# Designing a minibinder for a DUF302 protein

The target was a DUF302 domain-containing protein from Hyphomicrobiales.

Target sequence: MTYADAANMIIATAWDANPKDAVKLVKDFRDLPANRVRETVYVAKDALGSTFGEALSNMIESIPEERAAFSAPDDAPGHMSVRVIMYGPDPRADVIFVKDGEANTFEFGPMFSRPIDLRRTVEFSQITLGFVGEAIADGFPK

Starting binder sequence: HRRRRRRLRELAEALAKNDELRRKFFEAMFAVRQGQMTWSEFFAKNPDFRDLAEFAKDYLDDDEFDDDDKTSRLMRRLAVALALLMN

A model of the two together, with the target as the first chain:
């Protein structure tokens, strides 16, 4: 399993797509372009990746390397968390990094969305990304 | 590879502390993605990035270092590490 395969699996599983719609759903989310970052110090909007799928793939690879920061108690210096939020029915996604109370939000998708009142969100965190990333790096148990 | 991971983190920490180098690094990533330059051209023009260039050459074989796609993937890993360090 590649990191890209894992990113696609997480998208499909998180949205709970039926098999008939899963291919299109995965494509719609993975291809969302990096469009903006909201940050307190300069970092490029595409620092995580040019697309949401790329960003997920890169985070799945990288988060296990930073386990100490993600495992620290919530109130300890250096504690870090990552929230990934997928939005529908028009696909959009946010990746939100919080460290020491400061948040950087990497936004994926078009700058404009339709004003749709019936909305859906799905959220997961560094816990999912870290678990999958460790499994790929260490190999799946037999 | 623990040594390579430690060096990658050290380079990311250095960029996190230097706004001018950090901006140049992300500008290079954009320019390379747009086909405006290669990483080899960037490193030749920017001696302040000598440590990063040396790391990339050690991490990649000579053939891989000249492969801009492979160098770009390594630079992406640095960018992600940097994003994780920034607050």
């Amino acid at each position: 399993m590649t990191y890209a395969d894992a990113a696609n699996m997480i998208i499909a599983t998180a949205w709970d797509a039926n098999p008939k719609d899963a291919v299109k759903l995965v494509k719609d989310f993975r291809d969302l372009p990096a469009n903006r970052v909201r940050e307190t110090v300069y970092v490029a909007k595409d620092a995580l990746g040019s697309t949401f799928g790329e960003a997920l793939s890169n985070m799945i690879e990288s988060i296990p390397e930073e386990r100490a920061a993600f495992s620290a108690p919530d109130d300890a210096p250096g504690h870090m968390s990552v929230r990934v939020i997928m939005y529908g029915p028009d696909p959009r996604a946010d990746v939100i990094f919080v460290k020491d109370g400061e948040a950087n939000t990497f936004e994926f998708g078009p700058m404009f969305s339709r004003p749709i009142d019936l909305r859906r969100t799905v959220e997961f965190s560094q816990i999912t990304l870290g678990f999958v990333g460790e499994a790929i790096a260490d190999g799946f148990p037999k | 590879h623990r040594r390579r991971r430690r060096r990658l983190r050290e380079l990311a920490e250095a960029l996190a502390k230097n706004d001018e180098l950090r901006r140049k690094f992300f500008e290079a990533m954009f320019a390379v993605r747009q086909g405006q330059m290669t990483w080899s051209e960037f490193f030749a023009k920017n001696p302040d990035f000598r440590d990063l260039a040396e790391f990339a050459k050690d991490y990649l074989d000579d053939d891989e270092f000249d492969d801009d796609d492979k160098t770009s993937r390594l630079m992406r890993r640095l960018a992600v590490a940097l994003a994780l360090l920034m607050n």

Every structure and outcome here was computed, and none comes from a binding experiment.

## Round 1: R23M

The first substitution was R23M, in the binder's second helix, where the arginine rested against the target's Y42. The variant was predicted to bind worse than the starting design, and it could not be placed on the target with confidence. Methionine keeps a long, flexible chain but has no charge, so the arginine's positive tip may have mattered, perhaps in its approach to the tyrosine ring.

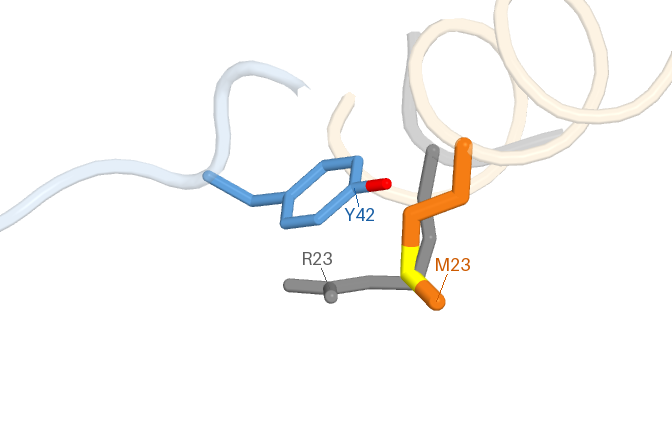
R23M beside the target's Y42, with the old side chain in gray, the new one in orange and the target's residues in blue. In every panel, a dashed line is a polar contact in that particular model; the text follows the consensus of the predictions, so the two can differ.

## Round 2: R9H + R23M + R76M + R77H

This round replaced several binder arginines. R9, in the first helix, grazed the target's E66, and R23 lay against its Y42. In the sixth helix, R76 hydrogen-bonded to the target's backbone at D46 and A47 and touched L48, G49 and N58, while R77 formed salt bridges with the target's E61 and E65.

Predicted affinity fell, and no reliable pose emerged. Removing so much positive charge opposite an acidic surface is a plausible cause, though R23M had already been unfavorable alone.

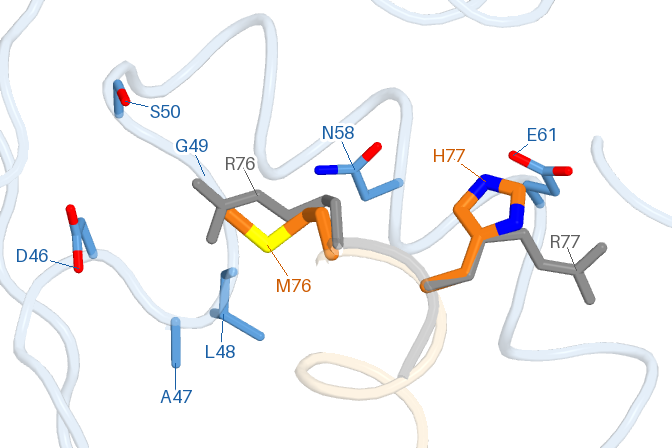
R76M and R77H laid onto the earlier design's pose, near the target's D46 to S50, N58 and E61.

## Round 3: F30D + V80T + A81R

Of the binder residues changed here, only V80, in the sixth helix, had steady contacts, sitting against the target's L48, N58 and S62. Its neighbor A81 and the second helix's F30 had none.

The combination was predicted to bind more weakly than the start, with its placement uncertain. Threonine may have put a hydroxyl where leucine prefers a nonpolar partner, or aspartate may have unsettled the binder's fold. The effects cannot be separated.

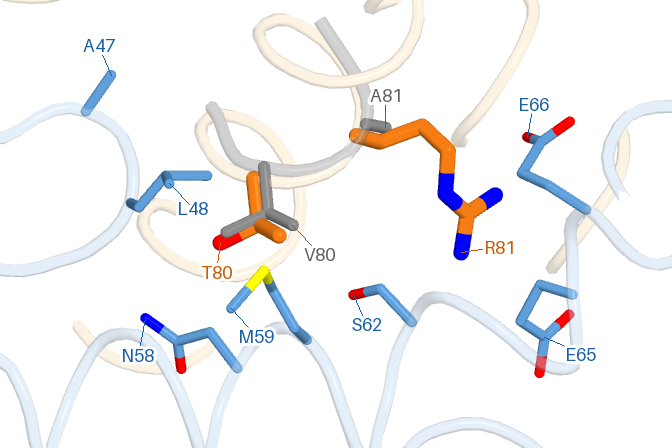
V80T and A81R, with target residues including L48, N58, S62, E65 and E66.

## Round 4: R77L

R77L tested the binder arginine that paired with the target's E61 and E65. Predicted binding was worse, and the model found no convincing arrangement for the complex. Leucine cannot form salt bridges, so it probably left those glutamates facing a greasy side chain with nothing to balance their charge.

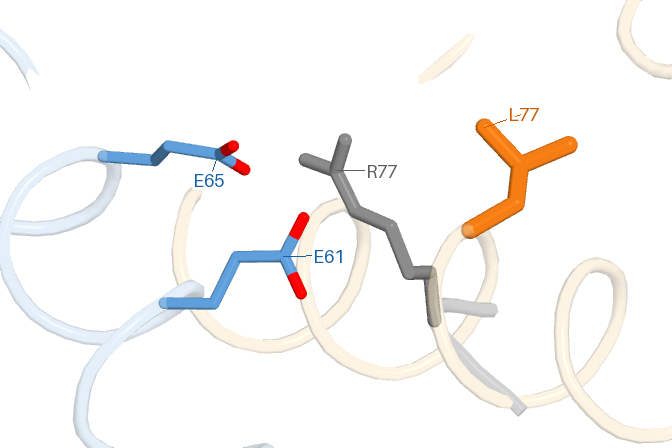
R77L laid onto the earlier design's pose, opposite the target's E61 and E65.

## Round 5: R73K + A81R + A83I + L84F

These substitutions all lay in the binder's sixth helix. R73 and A81 had no lasting contact with the target. A83 only brushed the target's L48, F97 and F106, and L84 sat against its F70, M80 and F97.

Predicted affinity rose sharply, making this the best design so far. I83 now packed against the target's V43, A47, L48, F97 and F106. F84 kept the leucine's partners and added S62, I63 and E66. R81 formed salt bridges with the target's E65 and E66, while K73 stayed out of contact. Elsewhere, the binder's R9, R22 and M86 gained packing on the target's E66, V41 and V43, respectively.

The larger nonpolar side chains probably filled a hydrophobic pocket that the start had left partly empty, although no single substitution can take the credit. All were carried forward.

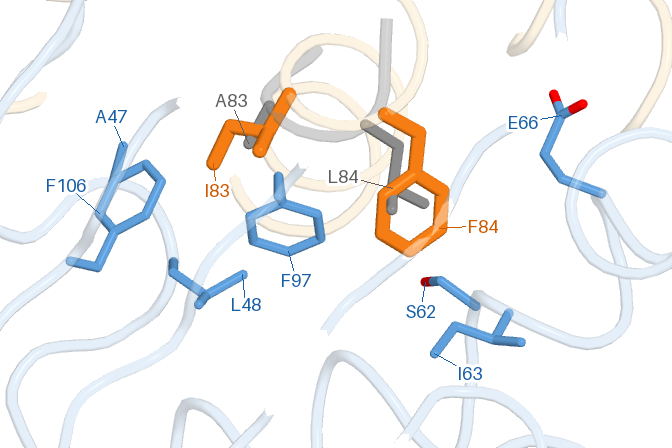
L84F and A83I among the target's A47, L48, S62, I63, E66, F97 and F106.

## Round 6: R5E + R77K + R81W + F84I

The binder's R5, in the first helix, lay against the target's E65. R77 and R81 formed salt bridges to the target's cluster of E61, E65 and E66, and F84 occupied the pocket around F70, M80 and F97.

This variant was predicted to bind far worse than the round 5 design and had no trustworthy pose. It put a negative charge near the glutamates, removed a positive one and swapped the pocket's ring for a shorter, branched side chain. Any of these could have contributed.

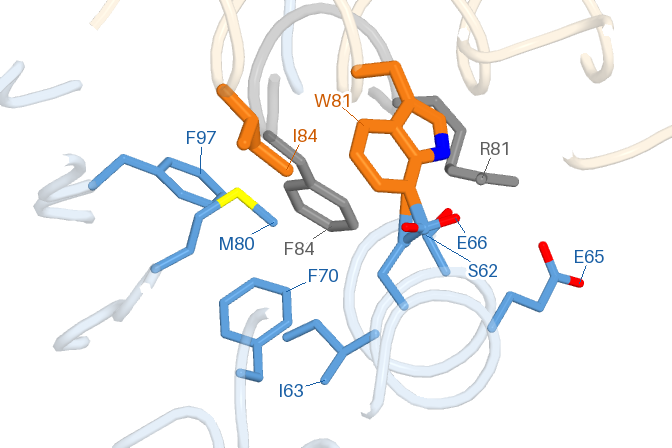
F84I and R81W, with the target's S62, I63, E65, E66, F70, M80 and F97.

## Round 7: R22E

R22E reversed a charge in the binder's second helix, where the arginine touched the target's V41. Predicted affinity dropped steeply, and the binder's position became uncertain. A lost contact with valine hardly explains so large an effect. Added negative charge may suit this acidic target poorly, or the substitution may have disturbed the binder itself.

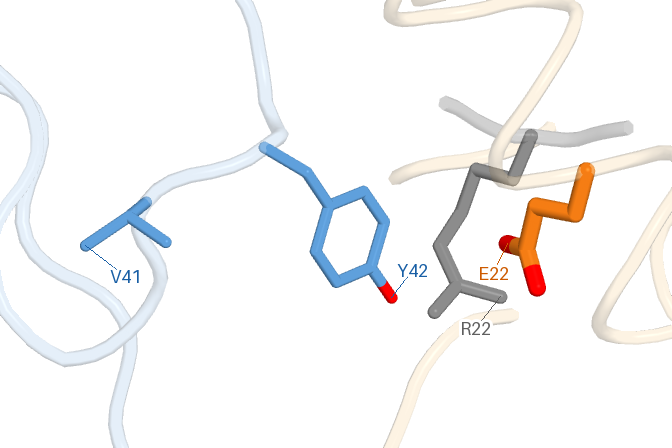
R22E near the target's V41 and Y42.

## Round 8: R22K + R81A + F84D + L85V

Going into this round, the binder's R22 touched the target's V41, R81 paired with its E65 and E66, and F84 sat in its hydrophobic pocket. L85, late in the sixth helix, skimmed the target's E66, M80 and K99.

Much weaker binding was predicted, with no dependable pose. F84D is the natural suspect, since burying a carboxylate among nonpolar side chains is costly, but it was not tested alone.

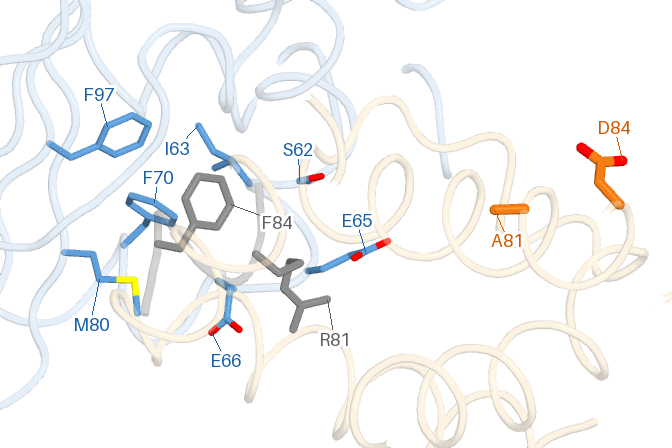
F84D and R81A laid onto the earlier design's pose, by the target's S62, I63, E65, E66, F70, M80 and F97.

## Round 9: R76F

The binder's R76 hydrogen-bonded to the target's backbone at D46 and A47, packed against L48 and N58, and by now also formed a salt bridge with E54. With R76F, the design was predicted to bind far more weakly and could not be placed reliably. A phenyl ring offers neither hydrogen-bond donors nor charge, which likely makes it a poor match for backbone carbonyls and a glutamate.

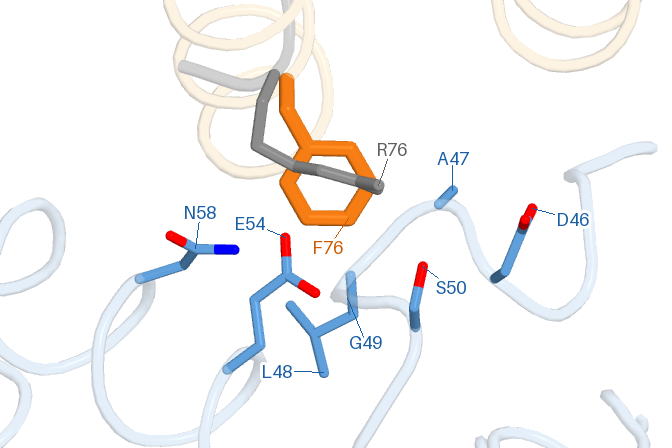
R76F laid onto the earlier design's pose, near the target's D46 to S50, E54 and N58.

## Round 10: E27V

E27V changed a residue in the binder's second helix that only grazed the target's Y42. Predicted affinity fell. The valine made the same faint contact, so the interface does not explain the result. One possibility is that valine, a poorer helix former than glutamate, made the helix less stable.

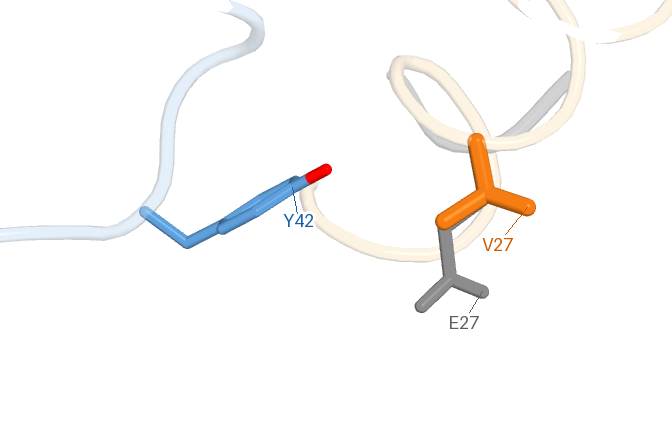
E27V next to the target's Y42.

## Round 11: R81S

R81S shortened the binder arginine that formed salt bridges with the target's E65 and E66. Predicted binding stayed about the same, and the round 5 design was kept.

The serine hardly reached E66. The binder also lost R77's salt bridge to the target's E61, R9's packing on E66 and I83's packing on V43. R81 therefore looked dispensable, which suggests that the gain in round 5 came mostly from the other substitutions.

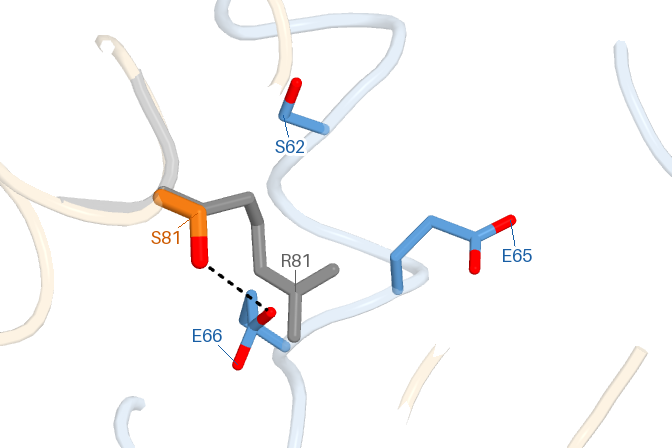
R81S with the target's S62, E65 and E66.

## Round 12: L85N

The binder's L85 had only glancing contact with the target's E66, M80 and K99. With L85N, the design was predicted to bind more tightly, and it became the best design so far.

The asparagine hydrogen-bonded to the target's K99. The binder's M86 also came to rest on the target's N104, while I83 lost touch with V43. At the pocket's charged rim, a small polar amide probably serves better than a loosely packed leucine.

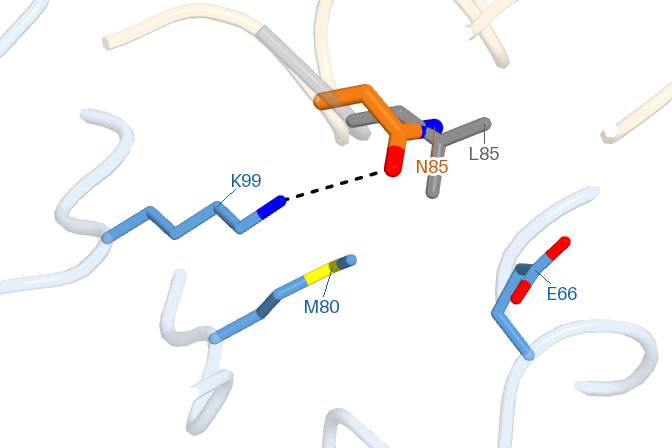
L85N near the target's E66, M80 and K99.

## Round 13: F84Y

F84Y added a hydroxyl to the binder ring that packed against the target's S62, I63, E66, F70, M80 and F97. Predicted affinity rose, and the tyrosine was carried forward.

Y84 hydrogen-bonded to the target's S62 and still packed against S62, E66, F70 and F97, though no longer against I63 or M80. The serine on the pocket wall gave the hydroxyl a partner, which may have outweighed the lost packing.

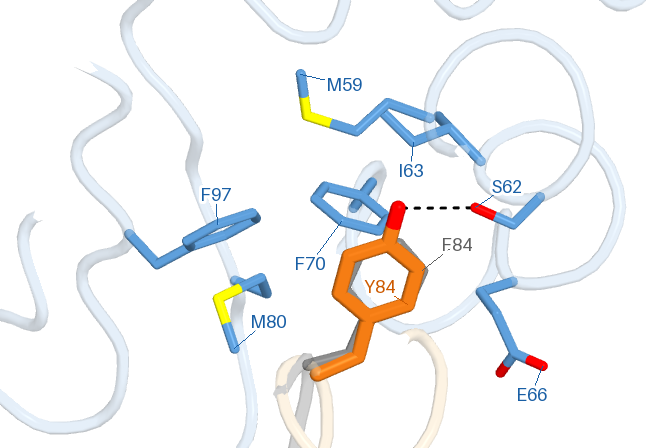
F84Y among the target's M59, S62, I63, E66, F70, M80 and F97.

## Round 14: E13I + R33S + Y84F

The binder's E13, in the first helix, had no steady target contact. R33, in the second, hydrogen-bonded to the target's S50, and Y84 sat in the pocket, bonded to its S62.

The variant was predicted to bind better and took over as the best design so far. I13 stayed out of contact, and S33 just brushed the target's D46. F84 regained the target's I63 and M80 and made a backbone hydrogen bond to K99. Other binder contacts shifted: R5 moved from the target's E65 to E61, R9 gained E65, M29 gained A44, and R22 let go of V41 and Y42.

Since tyrosine had beaten phenylalanine in a direct comparison, the reversal cannot be assumed to have helped. E13I or R33S may have changed how the helices sat, but the contacts leave the cause open.

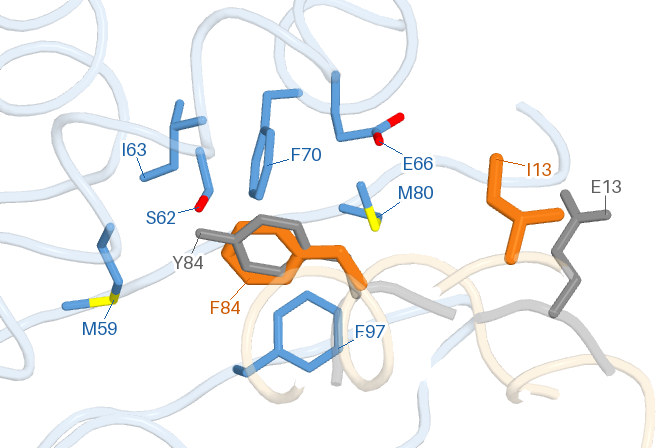
Y84F and E13I, with the target's M59, S62, I63, E66, F70, M80 and F97.

## Round 15: R9A + F30Y + R81K + F84W

The binder's R9 packed on the target's E65 and formed a salt bridge with E66, while F30 lightly touched the target's Y42 and A44. R81 engaged the target's E61, S62 and E65, and F84 filled the pocket.

A large fall in affinity was predicted. A9 made no steady contact, Y30 grazed the target's D46, and K81 paired with its E65 and E66. W84 reached the target's M59 and V82 and hydrogen-bonded to S62, but the binder's R5 and M29 lost packing. The bulkier ring may have shifted the binder, or losing R9's salt bridge may have been costly. A wider reach in the pocket did not ensure a better prediction.

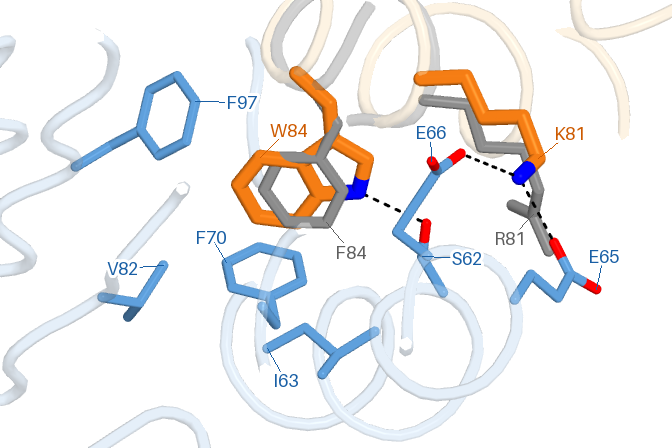
F84W and R81K, with the target's S62, I63, E65, E66, F70, V82 and F97.

## Round 16: F30V

F30V shrank a binder side chain that made only light contact with the target's Y42 and A44. Predicted affinity hardly moved, so the round 14 design stayed. V30 packed on the target's A44 and the binder's E27 settled against Y42, while the binder's M29 lost the target's D46. These small changes may have offset one another.

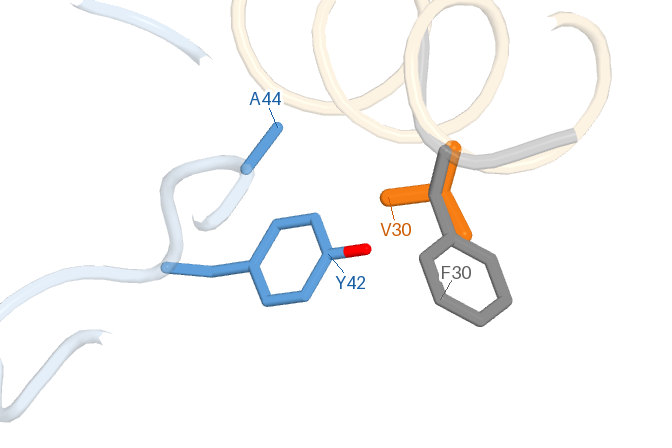
F30V beside the target's Y42 and A44.

## Round 17: F84N

F84N replaced the binder's ring in the pocket lined by the target's I63, F70, M80 and F97. The variant was predicted to bind much worse, and no credible pose was found. Asparagine is small and polar, so it probably left the pocket underfilled. Tyrosine had carried a polar group here too, but had kept the ring.

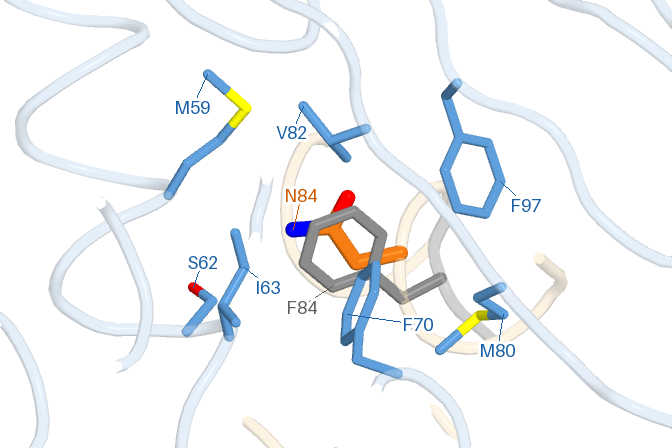
F84N laid onto the earlier design's pose, among the target's M59, S62, I63, F70, M80, V82 and F97.

## Round 18: A28G

A28G removed a methyl group from a residue in the binder's second helix with no steady target contact. Predicted binding was essentially unchanged, and the substitution was not kept. G28 also stayed clear of the target, which may explain the indifference. The binder's M86 picked up the target's V41, and M29 lost the target's D46.

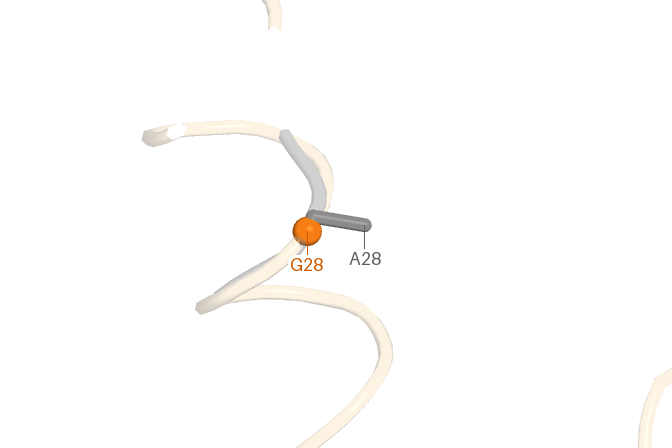
A28G, with no target residue close enough to be drawn.

## What this target wants from a binder

The best design overall came from round 14 and differed from the start by E13I + R33S + R73K + A81R + A83I + L84F + L85N. It was predicted to bind far better than the start, with a confidently modelled interface.

Final binder sequence: HRRRRRRLRELAIALAKNDELRRKFFEAMFAVSQGQMTWSEFFAKNPDFRDLAEFAKDYLDDDEFDDDDKTSKLMRRLAVRLIFNMN

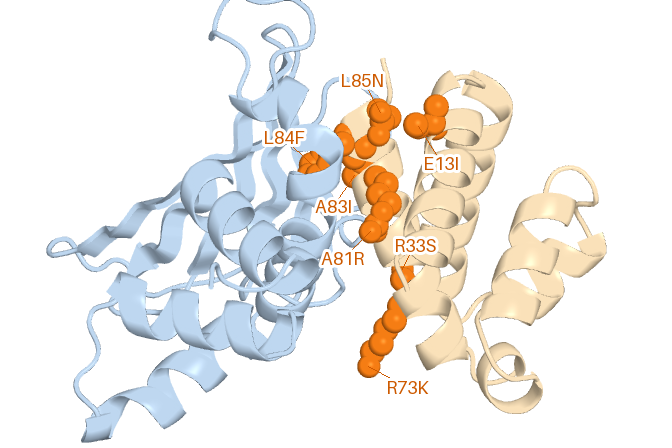
The final complex, with the target in pale blue, the binder in pale orange and the side chains that differ from the start as orange spheres.

The predictions favor a hydrophobic anchor on the binder's sixth helix. Position 84 suited phenylalanine or tyrosine, set against the target's S62, F70 and F97. Asparagine there was strongly disfavored, while isoleucine, aspartate and tryptophan appeared only in combinations that fared badly. Alongside it, the binder's I83 covered the target's F97 and F106, and V80 met L48 and N58, though neither was tested alone.

Around that anchor, the predictions favor positive and polar side chains. The binder's R76 faced the target's E54, and R77 faced E61, and nonpolar replacements at either position lowered predicted affinity. R9 also paired with the target's E66, whereas R81 could be given up at little predicted cost. Binder position 85 preferred asparagine to leucine, within hydrogen-bonding reach of the target's K99 or E66.

On the second helix, the binder's F26 and M29 covered the target's loop from Y42 to A47, and F30V and A28G were tolerated. The predictions argue against R22E, R23M and E27V despite their modest contacts, and above all against putting a small polar residue in the pocket or stripping the charge from position 76.